User: The target is a carrier domain-containing protein from Nitrobacter.

Target sequence: MKDASKSEVELASLILGYLCEAAPDQAASLTVDAKILDVIDSFSFVEMFGFIEAERGAAIDLSKAGPQDLETVQSFARFLSRI

Starting antibody Fv, with heavy (HC) and light (LC) chains each numbered sequentially: VH: QVQLQQSDAELVKPGASVKISCKASGYTFTGYYMHWAKQKPEQGLEWIGYIYPGSGNTKYNEKFKGKATLTADKSSSTAYMQLNSLTSEDSAVYFCKRRTPTHWGQGTTLTVSS VL: DIQMTQSPASLSVSVGETVTITCRASENILNLLAWYQQKQGKSPQLLVYAAANLGDGVPSRFSGSGSGTQYSLKINSLQSEDFGSYYCQHYFPSNYTFGGGTRLEIK

Folding the sequences together gives this model.
């Protein structure tokens, strides 16, 4: 069962926190509009995915995502909040 | 500069256990996932699993659950893979790898022979 | 588990030829696919990530392409140093499976 207690805002904060640690030189300019793959590469994106699964306590079914769901911090957080 | 220095080749008997080490230097060990892979002679590569040394979180290929155990020692910046209940099928070269930025260890040859 | 089918298993070609190696995934992997080159007795080295992005220092004669379940590595104007083994690996969050490999040999 999905943990409905994590909101889009909370998920966005987890994602931003990860990105700030992964790219500290960009941290001050990162917002929910940031394009994730402009900040980290796809290898690191997949590693962030594992971090988020651990924080959610639930697996993420990435097969339900379209390309735009993975584009920005906001779109990814919104996707995660619905599943 | 990044280095992943693996332990020396091992020759062991069936039924034994072995622990292969991978010492990291030149980067923050706790901040990057460490992957392990197996390569038998004349065969392809198999992904074994990973560990995130910062938290100790692991994930295993189902084929290697019960066979391999991944650990990390933060104080020595060293990742370990223990292989249990060795058989001749475990004879292979084993690699540690940081996936991003990509860097491979030099490989450790394990020979299981009676 | 996502299976990777790599073809051909081996290929005998001459310097200067163009080579294409393919990998098919059993499920959509959203371009989360890498290609590695391995010379005999050496560790693998990254060629391509995210299906089409060249790794640092990789010659432009290498290119990756594909999407969904079908991916290819192309080597244009093959050089003598390109002989060896090639592997794809998906990194879609599951089992991170390698393809079976392609041995590229001098004809």
């Amino acid at each position: 069962m999905k943990d409905a207690s994590k909101s889009e805002v909370e998920l966005a904060s987890l994602i931003l926190g990860y990105l700030c640690e992964a790219a500290p030189d960009q941290a001050a300019s990162l917002t929910v509009d940031a394009k994730i793959l402009d900040v980290i590469d796809s290898f690191s994106f997949v590693e962030m995915f594992g971090f988020i699964e651990a924080e959610r306590g639930a697996a993420i079914d990435l097969s339900k995502a379209g390309p735009q769901d993975l584009e920005t911090v906001q779109s990814f957080a919104r996707f995660l909040s619905r599943i | 500069q990044v280095q992943l220095q693996q332990s020396d080749a091992e020759l062991v008997k069936p039924g034994a256990s072995v622990k292969i080490s991978c010492k990291a230097s030149g980067y923050t060990f706790t901040g990057y996932y460490m992957h392990w892979a197996k390569q038998k002679p004349e065969q392809g590569l198999e992904w074994i699993g990973y560990i995130y040394p910062g938290s100790g979180n692991t994930k295993y290929n189902e084929k290697f659950k019960g066979k391999a155990t991944l650990t990390a020692d933060k104080s020595s910046s060293t990742a370990y893979m223990q292989l249990n209940s060795l058989t001749s099928e475990d004879s292979a070269v084993y690699f540690c790898k940081r996936r991003t930025p990509t860097h491979w260890g030099q490989g450790t040859t394990l020979t299981v022979s009676s | 588990d996502i299976q990777m089918t790599q073809s051909p298993a081996s290929l005998s070609v001459s310097v200067g030829e163009t080579v294409t190696i393919t990998c098919r995934a059993s499920e959509n992997i959203l371009n989360l696919l890498a290609w590695y080159q391995q010379k005999q007795g050496k560790s693998p080295q990254l060629l391509v990530y995210a299906a089409a992005n060249l790794g640092d220092g990789v010659p432009s004669r290498f290119s990756g392409s594909g999407s969904g379940t079908q991916y290819s590595l192309k080597i244009n104007s093959l050089q003598s140093e390109d002989f060896g083994s090639y592997y794809c690996q998906h990194y879609f969050p599951s089992n991170y499976t390698f393809g079976g490999g392609t041995r590229l040999e001098i004809k």

Expert: All structures and binding effects here are computed predictions, not experimental measurements.

User: What does LC F92W do?

Expert: LC Phe92, in CDR-L3, rests against target Leu62. The mutant is predicted to bind worse than the parent sequence. No reliable pose emerges, so it is only an inference that the larger ring fits poorly in this setting.

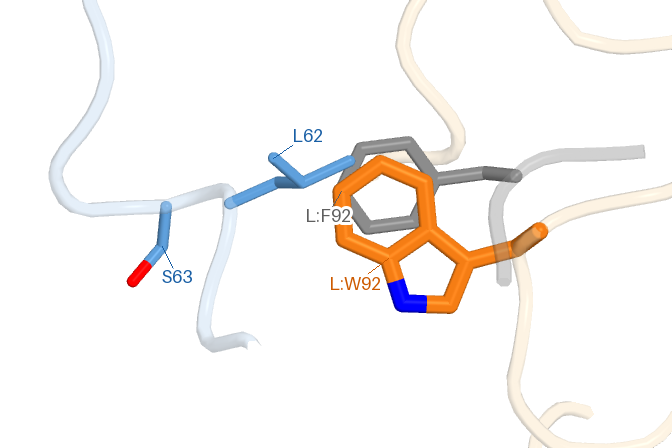
LC F92W near target Leu62 and Ser63, with the old side chain gray, the new one orange and target residues blue. Throughout, dashed lines are the polar contacts of just the one model drawn; the text follows the consensus of the predictions, so the two can differ.

User: And HC R99G?

Expert: HC Arg99, in CDR-H3, lies against target Phe43 and forms a salt bridge with Glu47. Glycine is inferior by the score, and its placement is uncertain. Removing the side chain probably leaves a gap and loosens the loop.

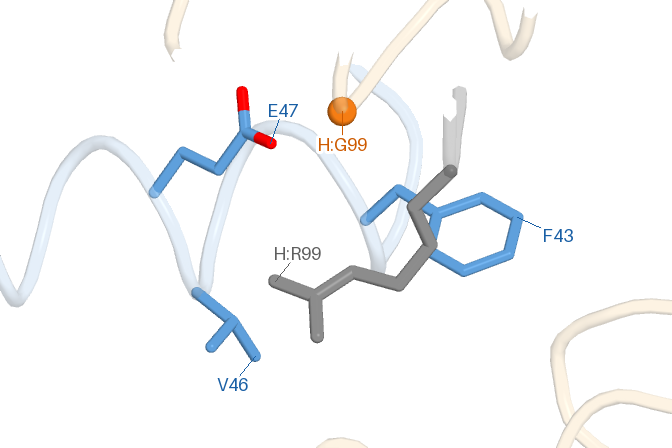
HC R99G with target Phe43, Val46 and Glu47.

User: What about LC L30D with LC L32H?

Expert: In CDR-L1, Leu30 grazes target Leu70, while Leu32 contacts target Val46. Predicted binding is far worse, with no dependable pose. Polar groups may suit these hydrophobic neighbors badly, though the two effects cannot be separated.

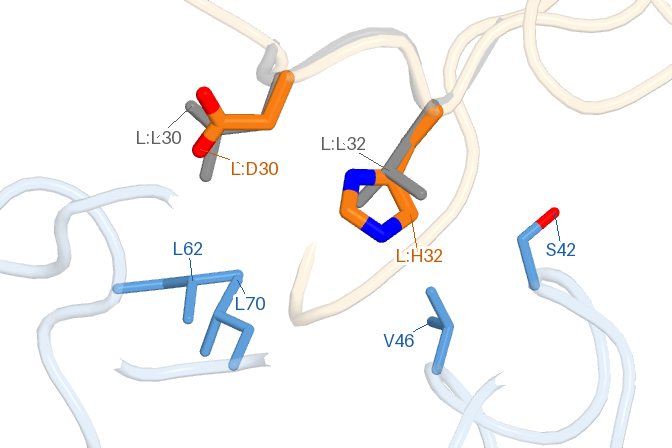
LC L30D and L32H overlaid on the parent pose, with target Ser42, Val46, Leu62 and Leu70.

User: How does LC L30A fare alongside LC Y49I?

Expert: LC Leu30 only brushes target Leu70, and the framework residue LC Tyr49 sits against target Phe43. The pair is inferior by the score, and the complex is unresolved. Losing an aromatic partner for Phe43 could matter, but either substitution may be responsible.

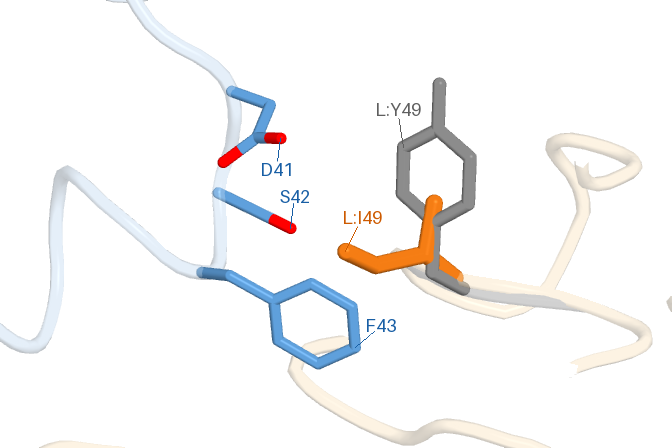
LC Y49I overlaid on the parent pose, with target Asp41, Ser42 and Phe43.

User: What happens with HC T100A?

Expert: HC Thr100, in CDR-H3, hydrogen-bonds to target Asp41 and touches Phe43 and Ser44. This mutant is predicted to bind worse. Its pose is uncertain, but alanine has no hydroxyl to offer Asp41, a likely cost.

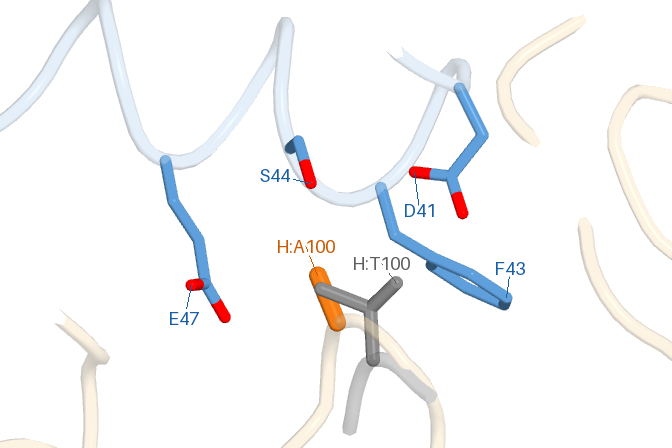
HC T100A with target Asp41, Phe43, Ser44 and Glu47.

User: And HC T102W?

Expert: HC Thr102, further along that loop, makes only glancing contact with target Phe43. By the score, tryptophan is far inferior, and no convincing pose results. So slight an original contact explains little; the bulky ring may crowd the loop.

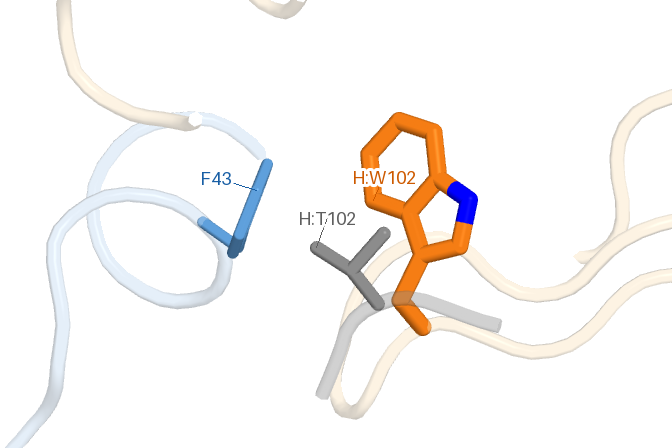
HC T102W beside target Phe43.

User: What comes of combining LC Y91W and LC Y96M?

Expert: Both are in CDR-L3. Tyr91 hydrogen-bonds to target Ser42 and nestles against Ser42, Phe43 and Val46; Tyr96 also meets Val46. The mutant is predicted to bind far worse and cannot be placed confidently. Reshaping two neighbors of Val46 may spoil the fit, with the share of each unknown.

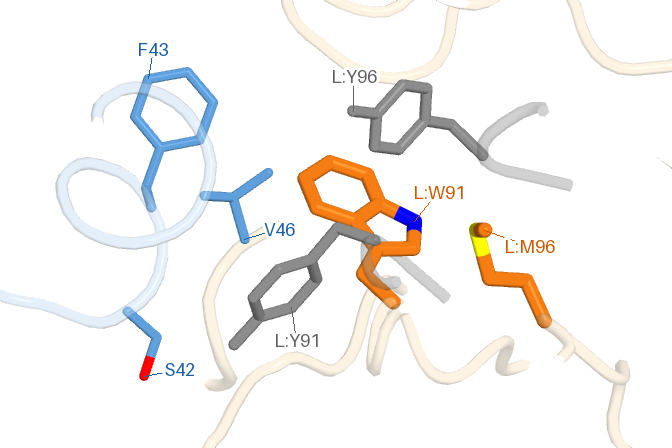
LC Y91W and Y96M with target Ser42, Phe43 and Val46.

User: How about LC Y91N by itself?

Expert: This replaces the same tyrosine, which spans target Ser42, Phe43 and Val46. Asparagine is far inferior by the score, with no trustworthy pose. It can form hydrogen bonds, but probably lacks the ring's reach and packing surface.

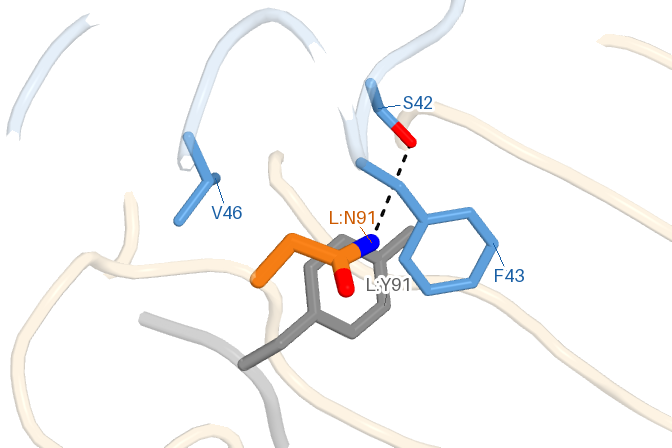
LC Y91N with target Ser42, Phe43 and Val46.

User: And LC Y91D?

Expert: Again the tyrosine's hydrogen bond to target Ser42 and its packing are at stake. Predicted binding is far worse, and the geometry is unsettled. Aspartate is also short, and would put a charge beside hydrophobic target Phe43 and Val46, which is likely costly.

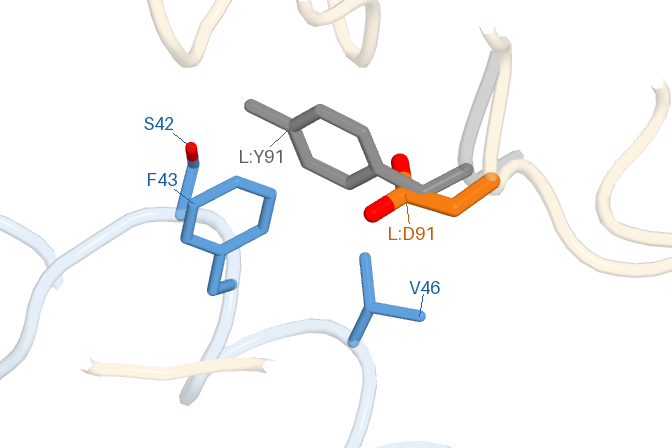
LC Y91D overlaid on the parent pose, with target Ser42, Phe43 and Val46.

User: What of HC T100K together with LC Y91S?

Expert: HC Thr100 and LC Tyr91 hydrogen-bond to target Asp41 and Ser42 respectively, and both touch Phe43. The combination is far inferior by the score and yields no reliable complex. Both hydrogen bonds may be lost, though neither substitution can be singled out.

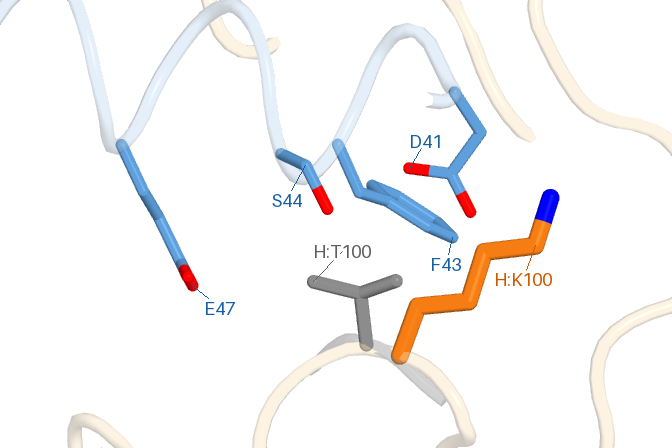
HC T100K overlaid on the parent pose, with target Asp41, Phe43, Ser44 and Glu47.

User: What does HC R99M do?

Expert: HC Arg99 supplies packing against target Phe43 and the salt bridge to Glu47. Methionine is predicted to bind better, and this mutant becomes the parent sequence. Met99 lies against both target residues without a salt bridge. Taken with the glycine result, this suggests that filling the space matters more than charge.

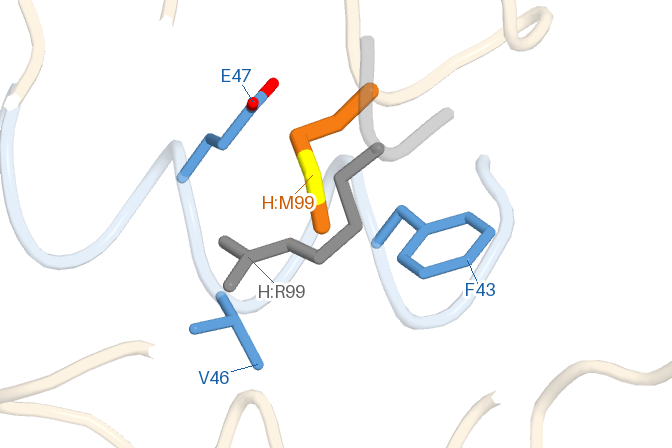
HC R99M with target Phe43, Val46 and Glu47.

User: And HC Y33F?

Expert: In the current parent sequence, HC Tyr33 of CDR-H1 leans on target Glu47 and Phe51 and hydrogen-bonds to their backbone. Phenylalanine is superior by the score and is carried forward with HC Met99. The hydrogen bonds go, but the ring keeps both packing contacts and adds target Tyr18. It may settle more comfortably without a hydroxyl to accommodate.

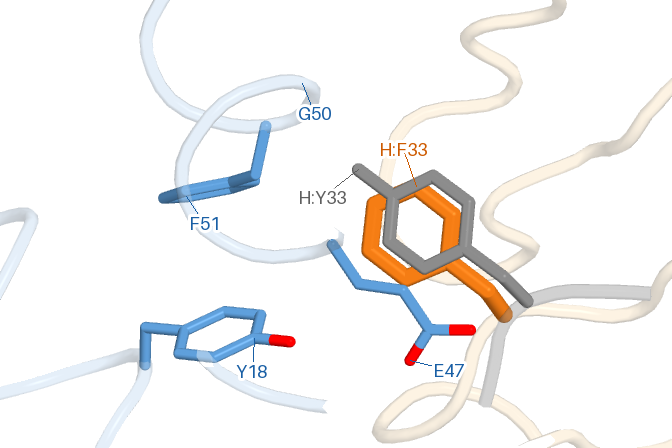
HC Y33F with target Tyr18, Glu47, Gly50 and Phe51.

User: How does HC T100K do alone?

Expert: HC Thr100 now hydrogen-bonds to target Asp41 and contacts Asp41, Phe43 and Ser44. The mutant is predicted to bind far worse. Lysine still touches Asp41 and Phe43, but loses the hydrogen bond and Ser44, and forms no salt bridge. Elsewhere, HC Phe33 gains target Gly50 and LC Phe92 gains target Leu62, without making up the loss. As with alanine, the missing hydroxyl is a plausible cause.

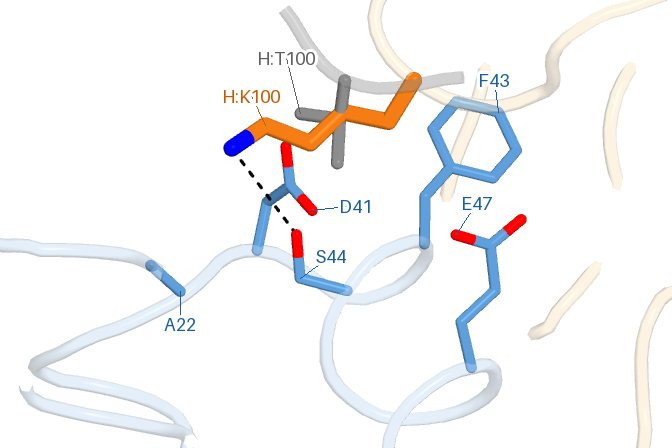
HC T100K with target Ala22, Asp41, Phe43, Ser44 and Glu47.

User: What about HC H35M plus HC S55V?

Expert: HC His35, in CDR-H1, hydrogen-bonds to target Glu47, while HC Ser55, in CDR-H2, just skims target Glu55. This pair is far inferior by the score, with no credible pose. Leaving Glu47 without its histidine partner could explain it, but that substitution is not isolated.

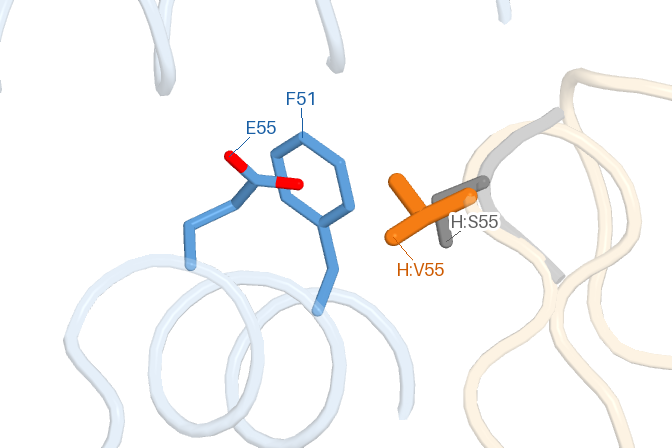
HC S55V overlaid on the parent pose, with target Phe51 and Glu55.

User: And LC L32K?

Expert: LC Leu32 makes a hydrophobic contact with target Val46. With lysine, predicted binding is far worse and the pose is uncertain. Burying a charge beside valine is probably unfavorable, consistent with the earlier pair that put polar histidine here.

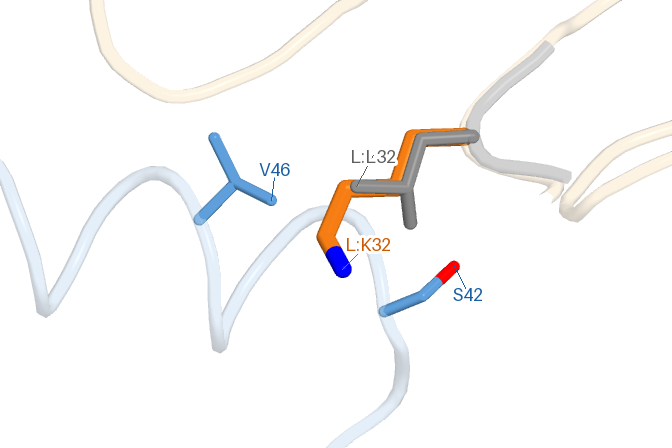
LC L32K overlaid on the parent pose, with target Ser42 and Val46.

User: What happens with HC G31K and LC F92W?

Expert: HC Gly31, in CDR-H1, scarcely reaches target Glu21, and LC Phe92 has no consistent target contact in this parent sequence. The mutant is superior by the score, so both substitutions are kept. HC Lys31 forms a salt bridge with target Glu21, and LC Trp92 settles against target Phe49 and Leu70, while LC Leu32 and Pro93 lose contact with target Val46. Either new interaction could help. F92W alone was inferior in the starting design, so lysine may outweigh it, or the altered background may suit it better.

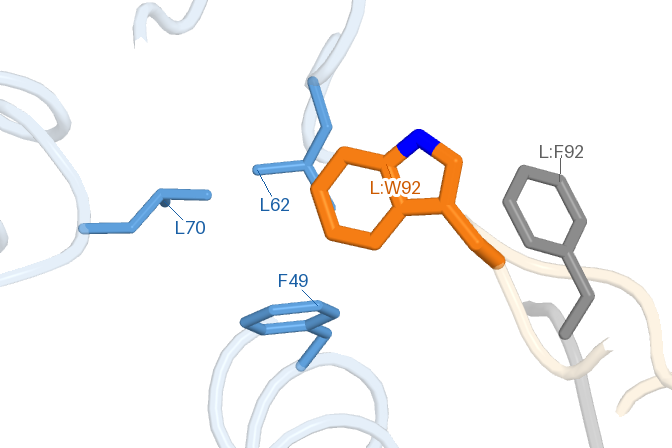
LC F92W with target Phe49, Leu62 and Leu70.

User: Which design is best overall?

Expert: The one carrying HC G31K, Y33F and R99M with LC F92W. It is predicted to bind far better than the starting design, and its modelled interface is confident.

Its sequence is: VH: QVQLQQSDAELVKPGASVKISCKASGYTFTKYFMHWAKQKPEQGLEWIGYIYPGSGNTKYNEKFKGKATLTADKSSSTAYMQLNSLTSEDSAVYFCKRMTPTHWGQGTTLTVSS VL: DIQMTQSPASLSVSVGETVTITCRASENILNLLAWYQQKQGKSPQLLVYAAANLGDGVPSRFSGSGSGTQYSLKINSLQSEDFGSYYCQHYWPSNYTFGGGTRLEIK

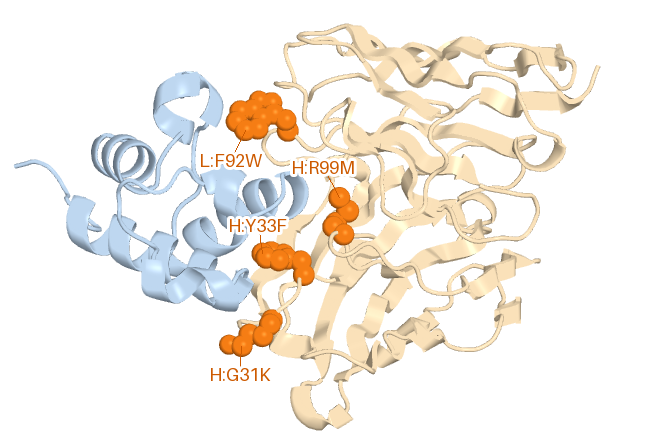
The whole final complex, with the target pale blue, the binder pale orange and side chains that differ from the start as orange spheres.

User: What does this target want from a binder?

Expert: The predictions favor mostly nonpolar packing on the helix running from target Ser42 to Ala54, with a few well-placed polar partners. Target Phe43 is central, surrounded by HC Met99 and Thr100 and LC Ala34, Leu46, Tyr49 and Tyr91. They favor a long, uncharged side chain at HC 99, threonine at HC 100 for target Asp41, and tyrosine at LC 91 for target Ser42 and Val46, which LC Tyr96 also covers.

Further along, phenylalanine suits HC 33 against target Glu47, Gly50 and Phe51, while HC His35 hydrogen-bonds to Glu47. HC Lys31 paired with target Glu21, and LC Trp92 over target Phe49 and Leu70, are supported only in combination.

The predictions argue against short polar residues at LC 91, glycine at HC 99, alanine or lysine at HC 100, tryptophan at HC 102 and lysine at LC 32. A nearby acidic target residue is not reason enough to add a positive charge.